This site on the PqqA binding protein of Xanthomonas campestris pv. campestris poses a mixed chemical problem. Its helices and loops place hydrophobic side chains among acidic ones, so an antibody must cover nonpolar surface while accommodating carboxylates that are costly to remove from water.

Target sequence: MSTISRDSCPALRAGVRLQHDRARDQWVLLAPERVVELDDIALVVAQRYDGTQSLAQIAQTLAAEFDADASEIETDVIELTTTLHQKRLLRL

Starting antibody Fv: VH: QVQLQESGPGLVKPSQTLSLTCSFSGFSLTKRPSGFGWIRQPSGKGLEWLAHITSKGNKYYNPSLKSRLTISKDTSKNQVSLKITSVTAADTAVYFCARDLFNSRIFGSWGQGTLVTVSS VL: DIQMTQSTSSLSASVGDRVTITCRASQSINNKLNWYQQKPGKAVKLLIYWASKLQSGVPSRFSGSGSGTDYTLTISSLQQEDFATYFCQQYYSNPPTFGQGTKLEIK

Computed backbone of the complex, before any changes:
Amino acid sequence: MSTISRDSCPALRAGVRLQHDRARDQWVLLAPERVVELDDIALVVAQRYDGTQSLAQIAQTLAAEFDADASEIETDVIELTTTLHQKRLLRL
Amino acid sequence: QVQLQESGPGLVKPSQTLSLTCSFSGFSLTKRPSGFGWIRQPSGKGLEWLAHITSKGNKYYNPSLKSRLTISKDTSKNQVSLKITSVTAADTAVYFCARDLFNSRIFGSWGQGTLVTVSS
Amino acid sequence: DIQMTQSTSSLSASVGDRVTITCRASQSINNKLNWYQQKPGKAVKLLIYWASKLQSGVPSRFSGSGSGTDYTLTISSLQQEDFATYFCQQYYSNPPTFGQGTKLEIK
């Protein structure tokens, strides 16, 4: 399994969807064998996985929009992306 | 999802210290601490930001109230607290806690609020 | 402190109407502006951040626009559930400050 780095450009793996579970009023990544709940920070990041943006680019964009520290966001983005990749939800 | 619940005394007498607690849960994917803020709303009035504590523990206060406010976080209890000293009737309000996005001032998740009345 | 002014405190409209709510900052805030929805007894909901970015789970009938000092929240086709109070909030400088709110009432 490939290591996630700031240069990785992930996308959702085939059959994985970002979906709002209306019954529980929460967002999930829905996969064939599992459901992964996303909090609001995880949701903001996951919406930007498009296979063309690196994690560094995602972090920079979020830092500008949120007026926040880019290096701290990049750390959070890499950690979250590593977790989702380990759960087999992403392709690189 | 992130859930926030404010807890407070309901009624406080003038000159006393108001203590508020916000309990949070629902961080399923990462264990990173989040930044949190306190906002209040007097009856029929607008929202007023009071304080913010970042994930690293840096604290920021509304300058107009700074000498009376203390924000703290206990990550072992999943709690954020606010104290307001020397309260008056002007401190009567609904008090909200909120989780920010990326230690910003964008408040993505809010509690339902807790009413605090300052009365003799 | 940056003062946020919502010139209309209350607005009446019918289901299906297009509604605009305005917000003015006392100085340029470089699109560092959020919109929130507040209903009685409910948690406040973030609708829009960075002037125009729609928060996930918010219906696409909501949109934000503006720049500099002048910002607008638009509801393209008002629904029954949109009856609420709407607040703008700047995050350009500390302290973050809110408009006084615009209460949207259904006729």
């Amino acid at each position: 399994m490939s290591t996630i780095s700031r240069d990785s450009c992930p996308a959702l793996r085939a059959g994985v969807r970002l979906q709002h579970d209306r019954a529980r009023d929460q967002w999930v990544l829905l996969a064939p064998e599992r459901v992964v709940e996303l909090d609001d920070i995880a949701l903001v990041v996951a919406q930007r996985y498009d296979g063309t943006q690196s994690l560094a680019q995602i972090a920079q964009t979020l830092a500008a929009e949120f007026d926040a520290d880019a290096s701290e966001i990049e750390t959070d983005v890499i950690e979250l992306t590593t977790t989702l990749h380990q759960k087999r939800l992403l392709r690189l | 999802q992130v859930q926030l619940q404010e807890s407070g005394p309901g009624l406080v007498k003038p000159s006393q210290t108001l203590s508020l607690t916000c309990s949070f849960s629902g961080f399923s994917l990462t264990k990173r601490p989040s930044g949190f803020g306190w906002i209040r709303q007097p009856s029929g009035k607008g929202l007023e930001w009071l304080a913010h504590i970042t994930s690293k523990g840096n604290k920021y206060y509304n300058p107009s109230l700074k000498s009376r406010l203390t924000i703290s976080k206990d990550t072992s209890k999943n709690q954020v607290s606010l104290k307001i000293t020397s309260v008056t009737a002007a401190d009567t309000a609904v008090y909200f806690c909120a989780r920010d996005l990326f230690n910003s001032r964008i408040f993505g998740s809010w509690g339902q609020g807790t009413l605090v009345t300052v009365s003799s | 402190d940056i003062q946020m002014t919502q010139s209309t405190s209350s607005l009446s409209a019918s289901v299906g109407d297009r509604v605009t709510i305005t917000c003015r900052a006392s100085q340029s805030i470089n699109n560092k502006l959020n919109w929130y929805q507040q209903k009685p007894g409910k948690a406040v909901k973030l609708l829009i951040y960075w002037a125009s970015k729609l928060q996930s789970g918010v219906p696409s009938r909501f949109s934000g626009s503006g720049s500099g000092t002048d910002y607008t929240l638009t509801i393209s086709s008002l629904q029954q559930e949109d009856f609420a109070t709407y607040f703008c909030q700047q995050y350009y400088s500390n302290p973050p400050t809110f408009g006084q709110g615009t209460k949207l009432e259904i006729k």

Every structure and binding effect here is computed rather than measured. Antibody residues are marked HC (heavy chain) or LC (light chain) and numbered sequentially along each chain; unmarked residues belong to the target. Each design modifies the parent sequence, meaning the best one so far.

## Design 1

HC S34 in CDR-H1 grazes I41, and the framework residue LC Y49 rests against F66. What follows from combining HC S34R with LC Y49N?

The pair is expected to enhance affinity and enters the parent sequence. HC R34 forms salt bridges with D39 and D40 and lies against I41, while LC N49 hydrogen-bonds to E65. Both plausibly suit an acidic surface, but neither can be credited alone.

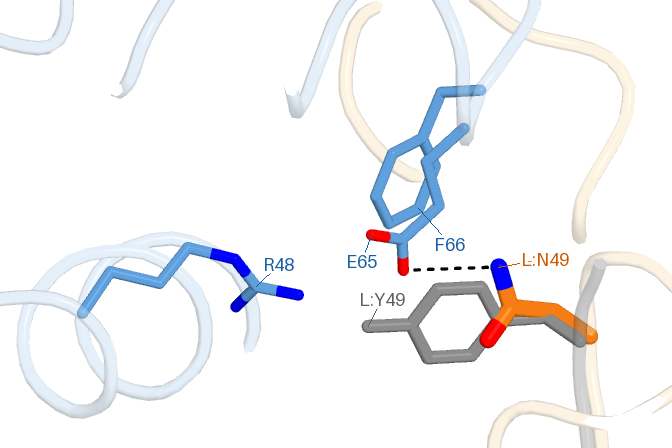
LC Y49N beside R48, E65 and F66, with the old side chain gray, the new one orange and target residues blue. Each close-up shows one of several predicted models, with close polar atoms joined by dashes; only those that persist from model to model count as bonds in the text.

## Design 2

HC K31 makes only glancing contact with D39. Does reversing its charge with HC K31E matter?

The substitution is predicted to be harmful and is dropped. The glutamate also just brushes D39, and HC R34 loses its salt bridge to D40. Replacing a positive charge with a negative one probably fits poorly among so many carboxylates.

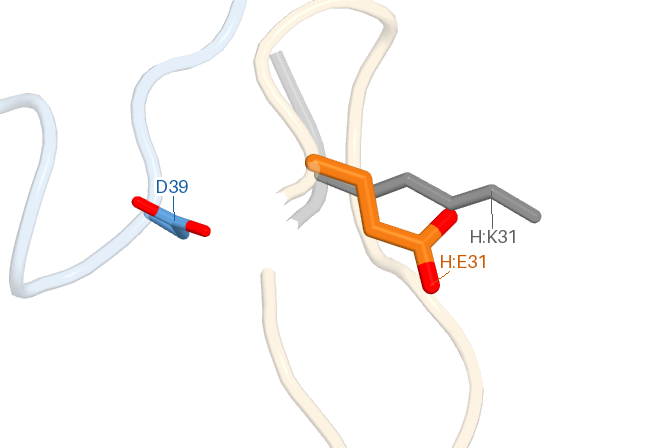
HC K31E near D39.

## Design 3

HC T30 in CDR-H1 sits against L80. How does the much larger side chain of HC T30W fare?

It brings a predicted gain and joins the parent sequence. Tryptophan keeps the L80 contact, reaches I41, A42 and D76, and hydrogen-bonds to D39. Nearby, HC L29 meets L38 and HC K31 engages E79, while HC R34 leaves D39 and D40 and now pairs with D76. An indole likely suits this patch because it offers a broad nonpolar face and an NH donor together.

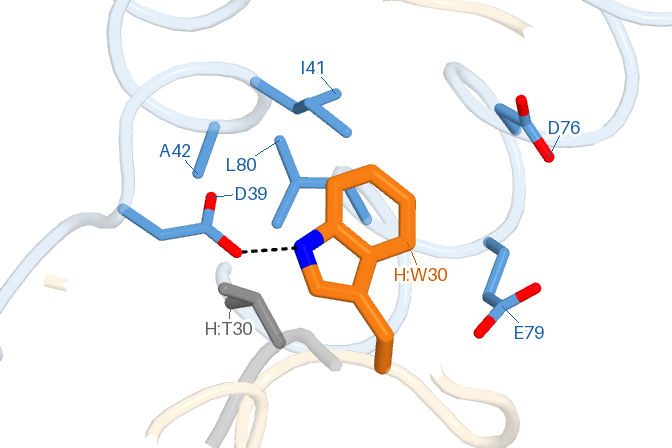
HC T30W among D39, I41, A42, D76, E79 and L80, with the old binder laid onto the new pose.

## Design 4

HC P33 has no consistent contact with the target. What does loosening the loop with HC P33G do?

The change is predicted to be harmless but offers no advantage, so proline stays. Glycine only skims I41 and D76. HC R34 loses its contacts with those residues while the HC N-terminus gains hydrogen bonds, and these shifts may cancel.

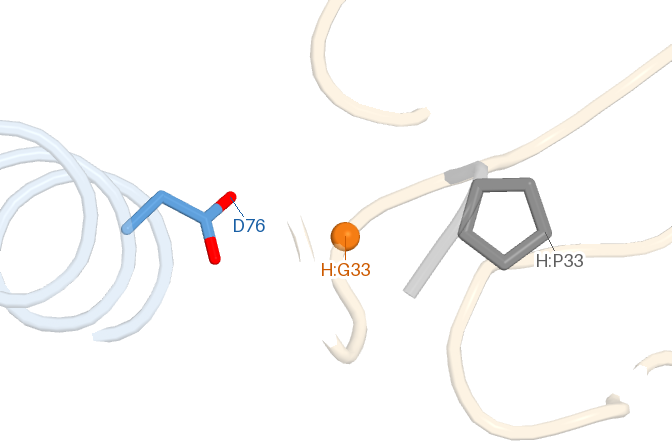
HC P33G near D76.

## Design 5

HC F27 lightly touches D39, and LC N49 hydrogen-bonds to E65. What happens with HC F27Y plus the reversion LC N49Y?

Predicted affinity is about the same, and neither is kept. HC Y27 remains marginal, while LC Y49 returns to F66 and hydrogen-bonds to R48. LC position 49 seems to accept either residue, hinting, without proof, that HC S34R mattered more in the first design.

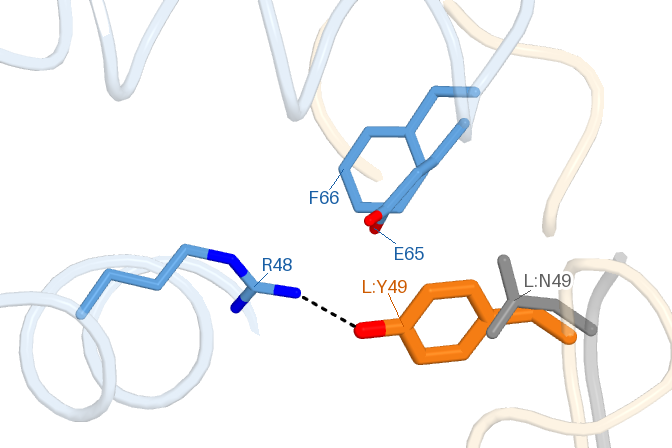
LC N49Y beside R48, E65 and F66.

## Design 6

LC W50 in CDR-L2 lies across A64 and E65. What is the effect of a smaller ring, LC W50F?

A slight loss is predicted, so tryptophan remains. Phenylalanine contacts E65 but not A64, and the salt bridge from HC K56 to E72 disappears. Reduced coverage of this helix end may explain the small cost.

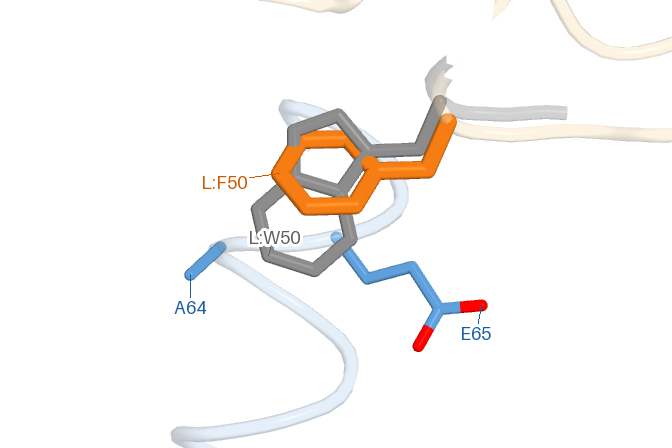
LC W50F against A64 and E65.

## Design 7

HC R105 in CDR-H3 and LC K32 in CDR-L1 both form salt bridges with D67, and the arginine also hydrogen-bonds to its backbone. How do HC R105F and LC K32R perform together?

They are expected to reduce affinity and are discarded. HC F105 finds no stable contact, whereas LC R32 keeps the salt bridge and adds a hydrogen bond to the A64 backbone. An aromatic ring left without a partner could be the cause, though this design cannot separate the substitutions.

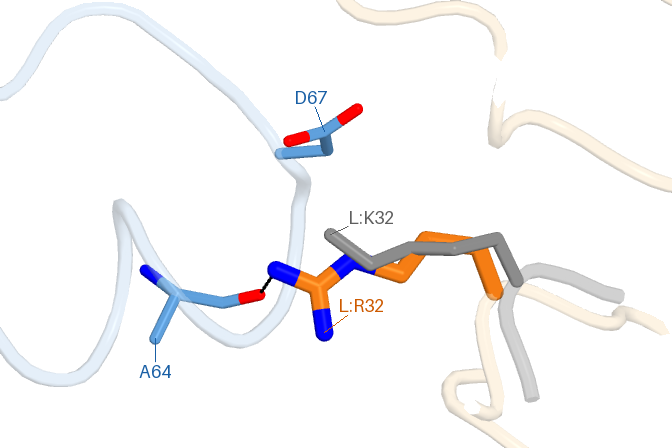
LC K32R near A64 and D67.

## Design 8

HC W30 bonds to D39 and covers I41, A42, D76 and L80. LC Y91 in CDR-L3 bonds to the E65 backbone and touches F66 and D67. What comes of HC W30F with LC Y91S?

The result is a predicted loss, and the parent sequence stands. HC F30 preserves the packing but cannot donate a hydrogen bond to D39, and LC S91 has no lasting contact. Either deficit, or both, could be responsible.

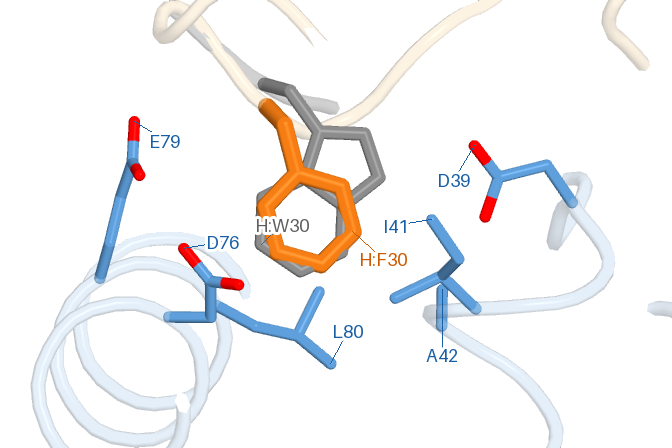
HC W30F among D39, I41, A42, D76, E79 and L80.

## Design 9

HC W30L puts an aliphatic side chain where the indole spans D39, I41, A42, D76 and L80. How does it compare?

Leucine is predicted to be harmful and is not adopted. It touches I41, D76, E79 and L80 but misses A42 and the D39 hydrogen bond. Hydrophobicity alone apparently cannot replace the reach and polar group of tryptophan.

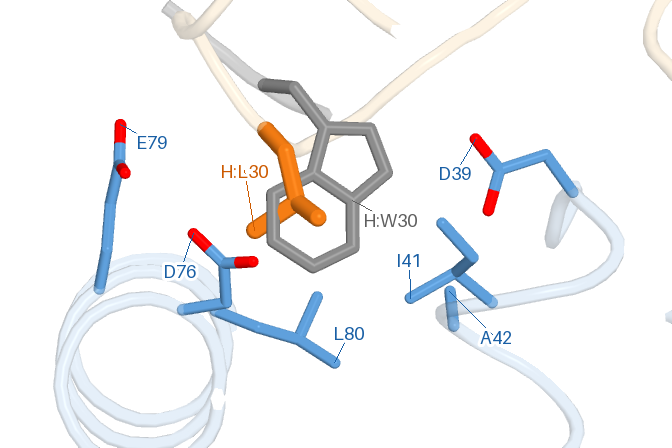
HC W30L among D39, I41, A42, D76, E79 and L80.

## Design 10

LC K32 rests on D67 and pairs with its charge. What does LC K32R do by itself?

Expected affinity hardly moves, so lysine is retained. Arginine makes the same contacts with D67, suggesting that either cation serves. This points to HC R105F as the likelier source of the loss in design 7.

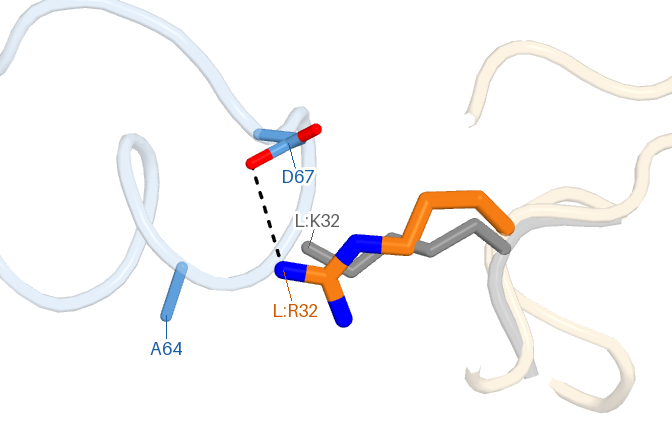
LC K32R beside A64 and D67.

## Design 11

In CDR-H3, HC R99 forms salt bridges with D39 and D40 and touches I41, while HC R105 holds D67. What if HC R99N and HC R105N remove both charges?

The pair is predicted to be harmless, though with no gain it is not carried forward. HC N99 scarcely reaches D40 and I41, and HC N105 has no steady partner. New contacts from HC Q1, HC V2 and HC F27 may compensate, or these salt bridges may repay little more than their desolvation cost.

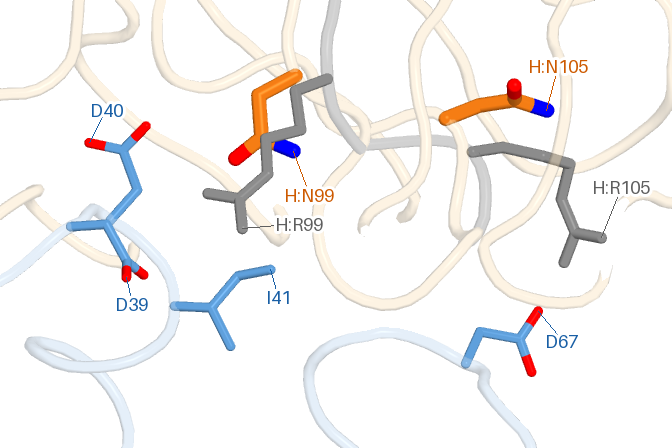
HC R99N and HC R105N with D39, D40, I41 and D67.

## Design 12

HC K31 now leans on E79 and hydrogen-bonds to it through its own backbone. How does HC K31F affect the design?

It is expected to reduce affinity, and lysine stays. Phenylalanine keeps both interactions, so the local contacts do not explain the result. Since glutamate also fared worse here, the positive charge may be what counts.

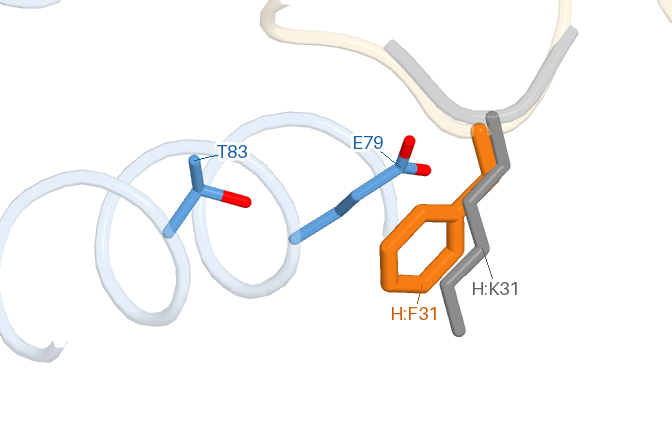
HC K31F near E79 and T83.

## Design 13

HC R99 engages D39, D40 and I41. What does a branched hydrophobic residue, HC R99I, do there?

This is a predicted loss and is set aside. Isoleucine only grazes D40, HC W30 loses its bond to D39, and HC L29 leaves L38 and L80. Asparagine was tolerated in design 11, so lost charge is probably not the whole reason. A nonpolar group beside these carboxylates may unsettle CDR-H1.

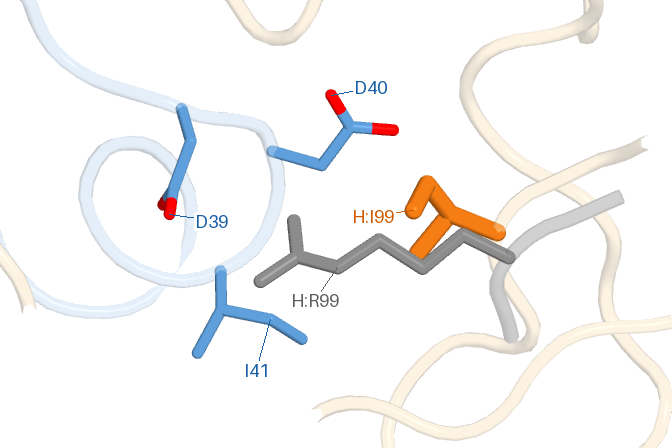
HC R99I beside D39, D40 and I41.

## Design 14

HC W30 supplies both a bond to D39 and packing against I41, A42, D76 and L80. What results from the small, polar replacement HC W30S?

Serine is expected to reduce affinity, leaving the parent sequence unchanged. It hydrogen-bonds to E79 but makes none of the indole's contacts, and HC K31 lets go of E79. A hydroxyl apparently cannot make up for uncovering the nonpolar patch.

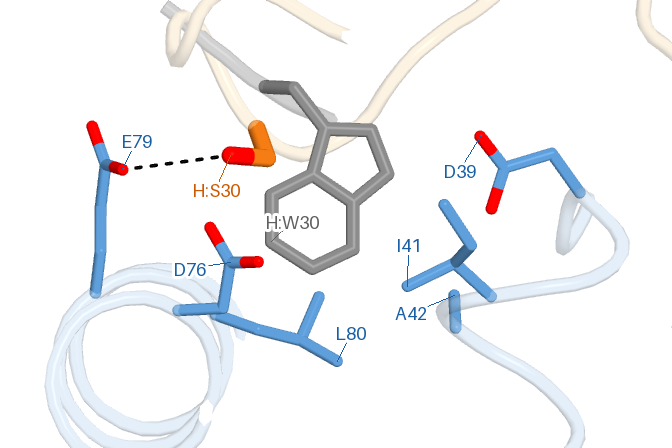
HC W30S among D39, I41, A42, D76, E79 and L80.

## Design 15

HC R105 binds both the side chain and the backbone of D67. What happens with HC R105P?

Proline is predicted to be slightly helpful and is kept. It makes no persistent target contact, although LC N49 now settles against F66. The contacts do not readily explain the gain. Proline may stiffen CDR-H3 in a useful shape, which phenylalanine and asparagine would not do.

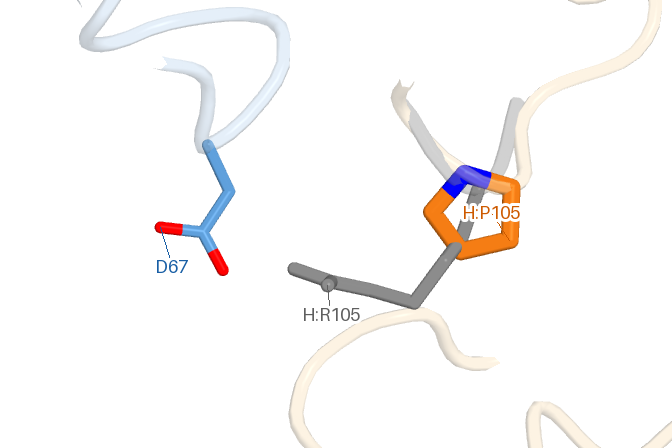
HC R105P near D67.

## What the predictions favor

The best design carries HC T30W, HC S34R, HC R105P and LC Y49N. Its modelled interface is confident, and it represents a large predicted gain over the start.

Final sequence: VH: QVQLQESGPGLVKPSQTLSLTCSFSGFSLWKRPRGFGWIRQPSGKGLEWLAHITSKGNKYYNPSLKSRLTISKDTSKNQVSLKITSVTAADTAVYFCARDLFNSPIFGSWGQGTLVTVSS VL: DIQMTQSTSSLSASVGDRVTITCRASQSINNKLNWYQQKPGKAVKLLINWASKLQSGVPSRFSGSGSGTDYTLTISSLQQEDFATYFCQQYYSNPPTFGQGTKLEIK

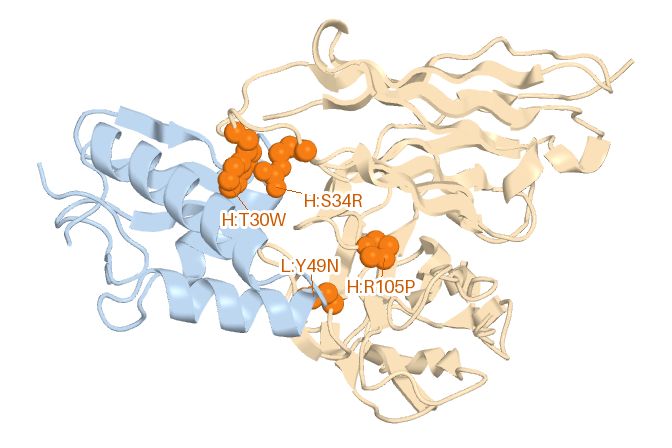
The final complex, with the target pale blue, the binder pale orange and side chains that differ from the start as orange spheres.

The predictions favor aromatic anchors surrounded by polar and basic groups. HC position 30 prefers tryptophan, which covers I41, A42 and L80 while bonding to D39. HC F102, never varied, lies against I41, V44, V45, L62, F66 and I73. HC L101, HC I106 and LC Y91 gather around F66, and tryptophan has a slight edge over phenylalanine at LC position 50.

Around these anchors, the acidic surface appears to suit lysine at HC position 31, arginine at HC position 34 and either cation at LC position 32. Not every salt bridge is needed: HC position 105 does slightly better with proline, and HC position 99 tolerates asparagine, at least alongside HC R105N. The predictions argue against shrinking HC W30, placing glutamate or phenylalanine at HC position 31, using isoleucine at HC position 99 and, probably, putting phenylalanine at HC position 105.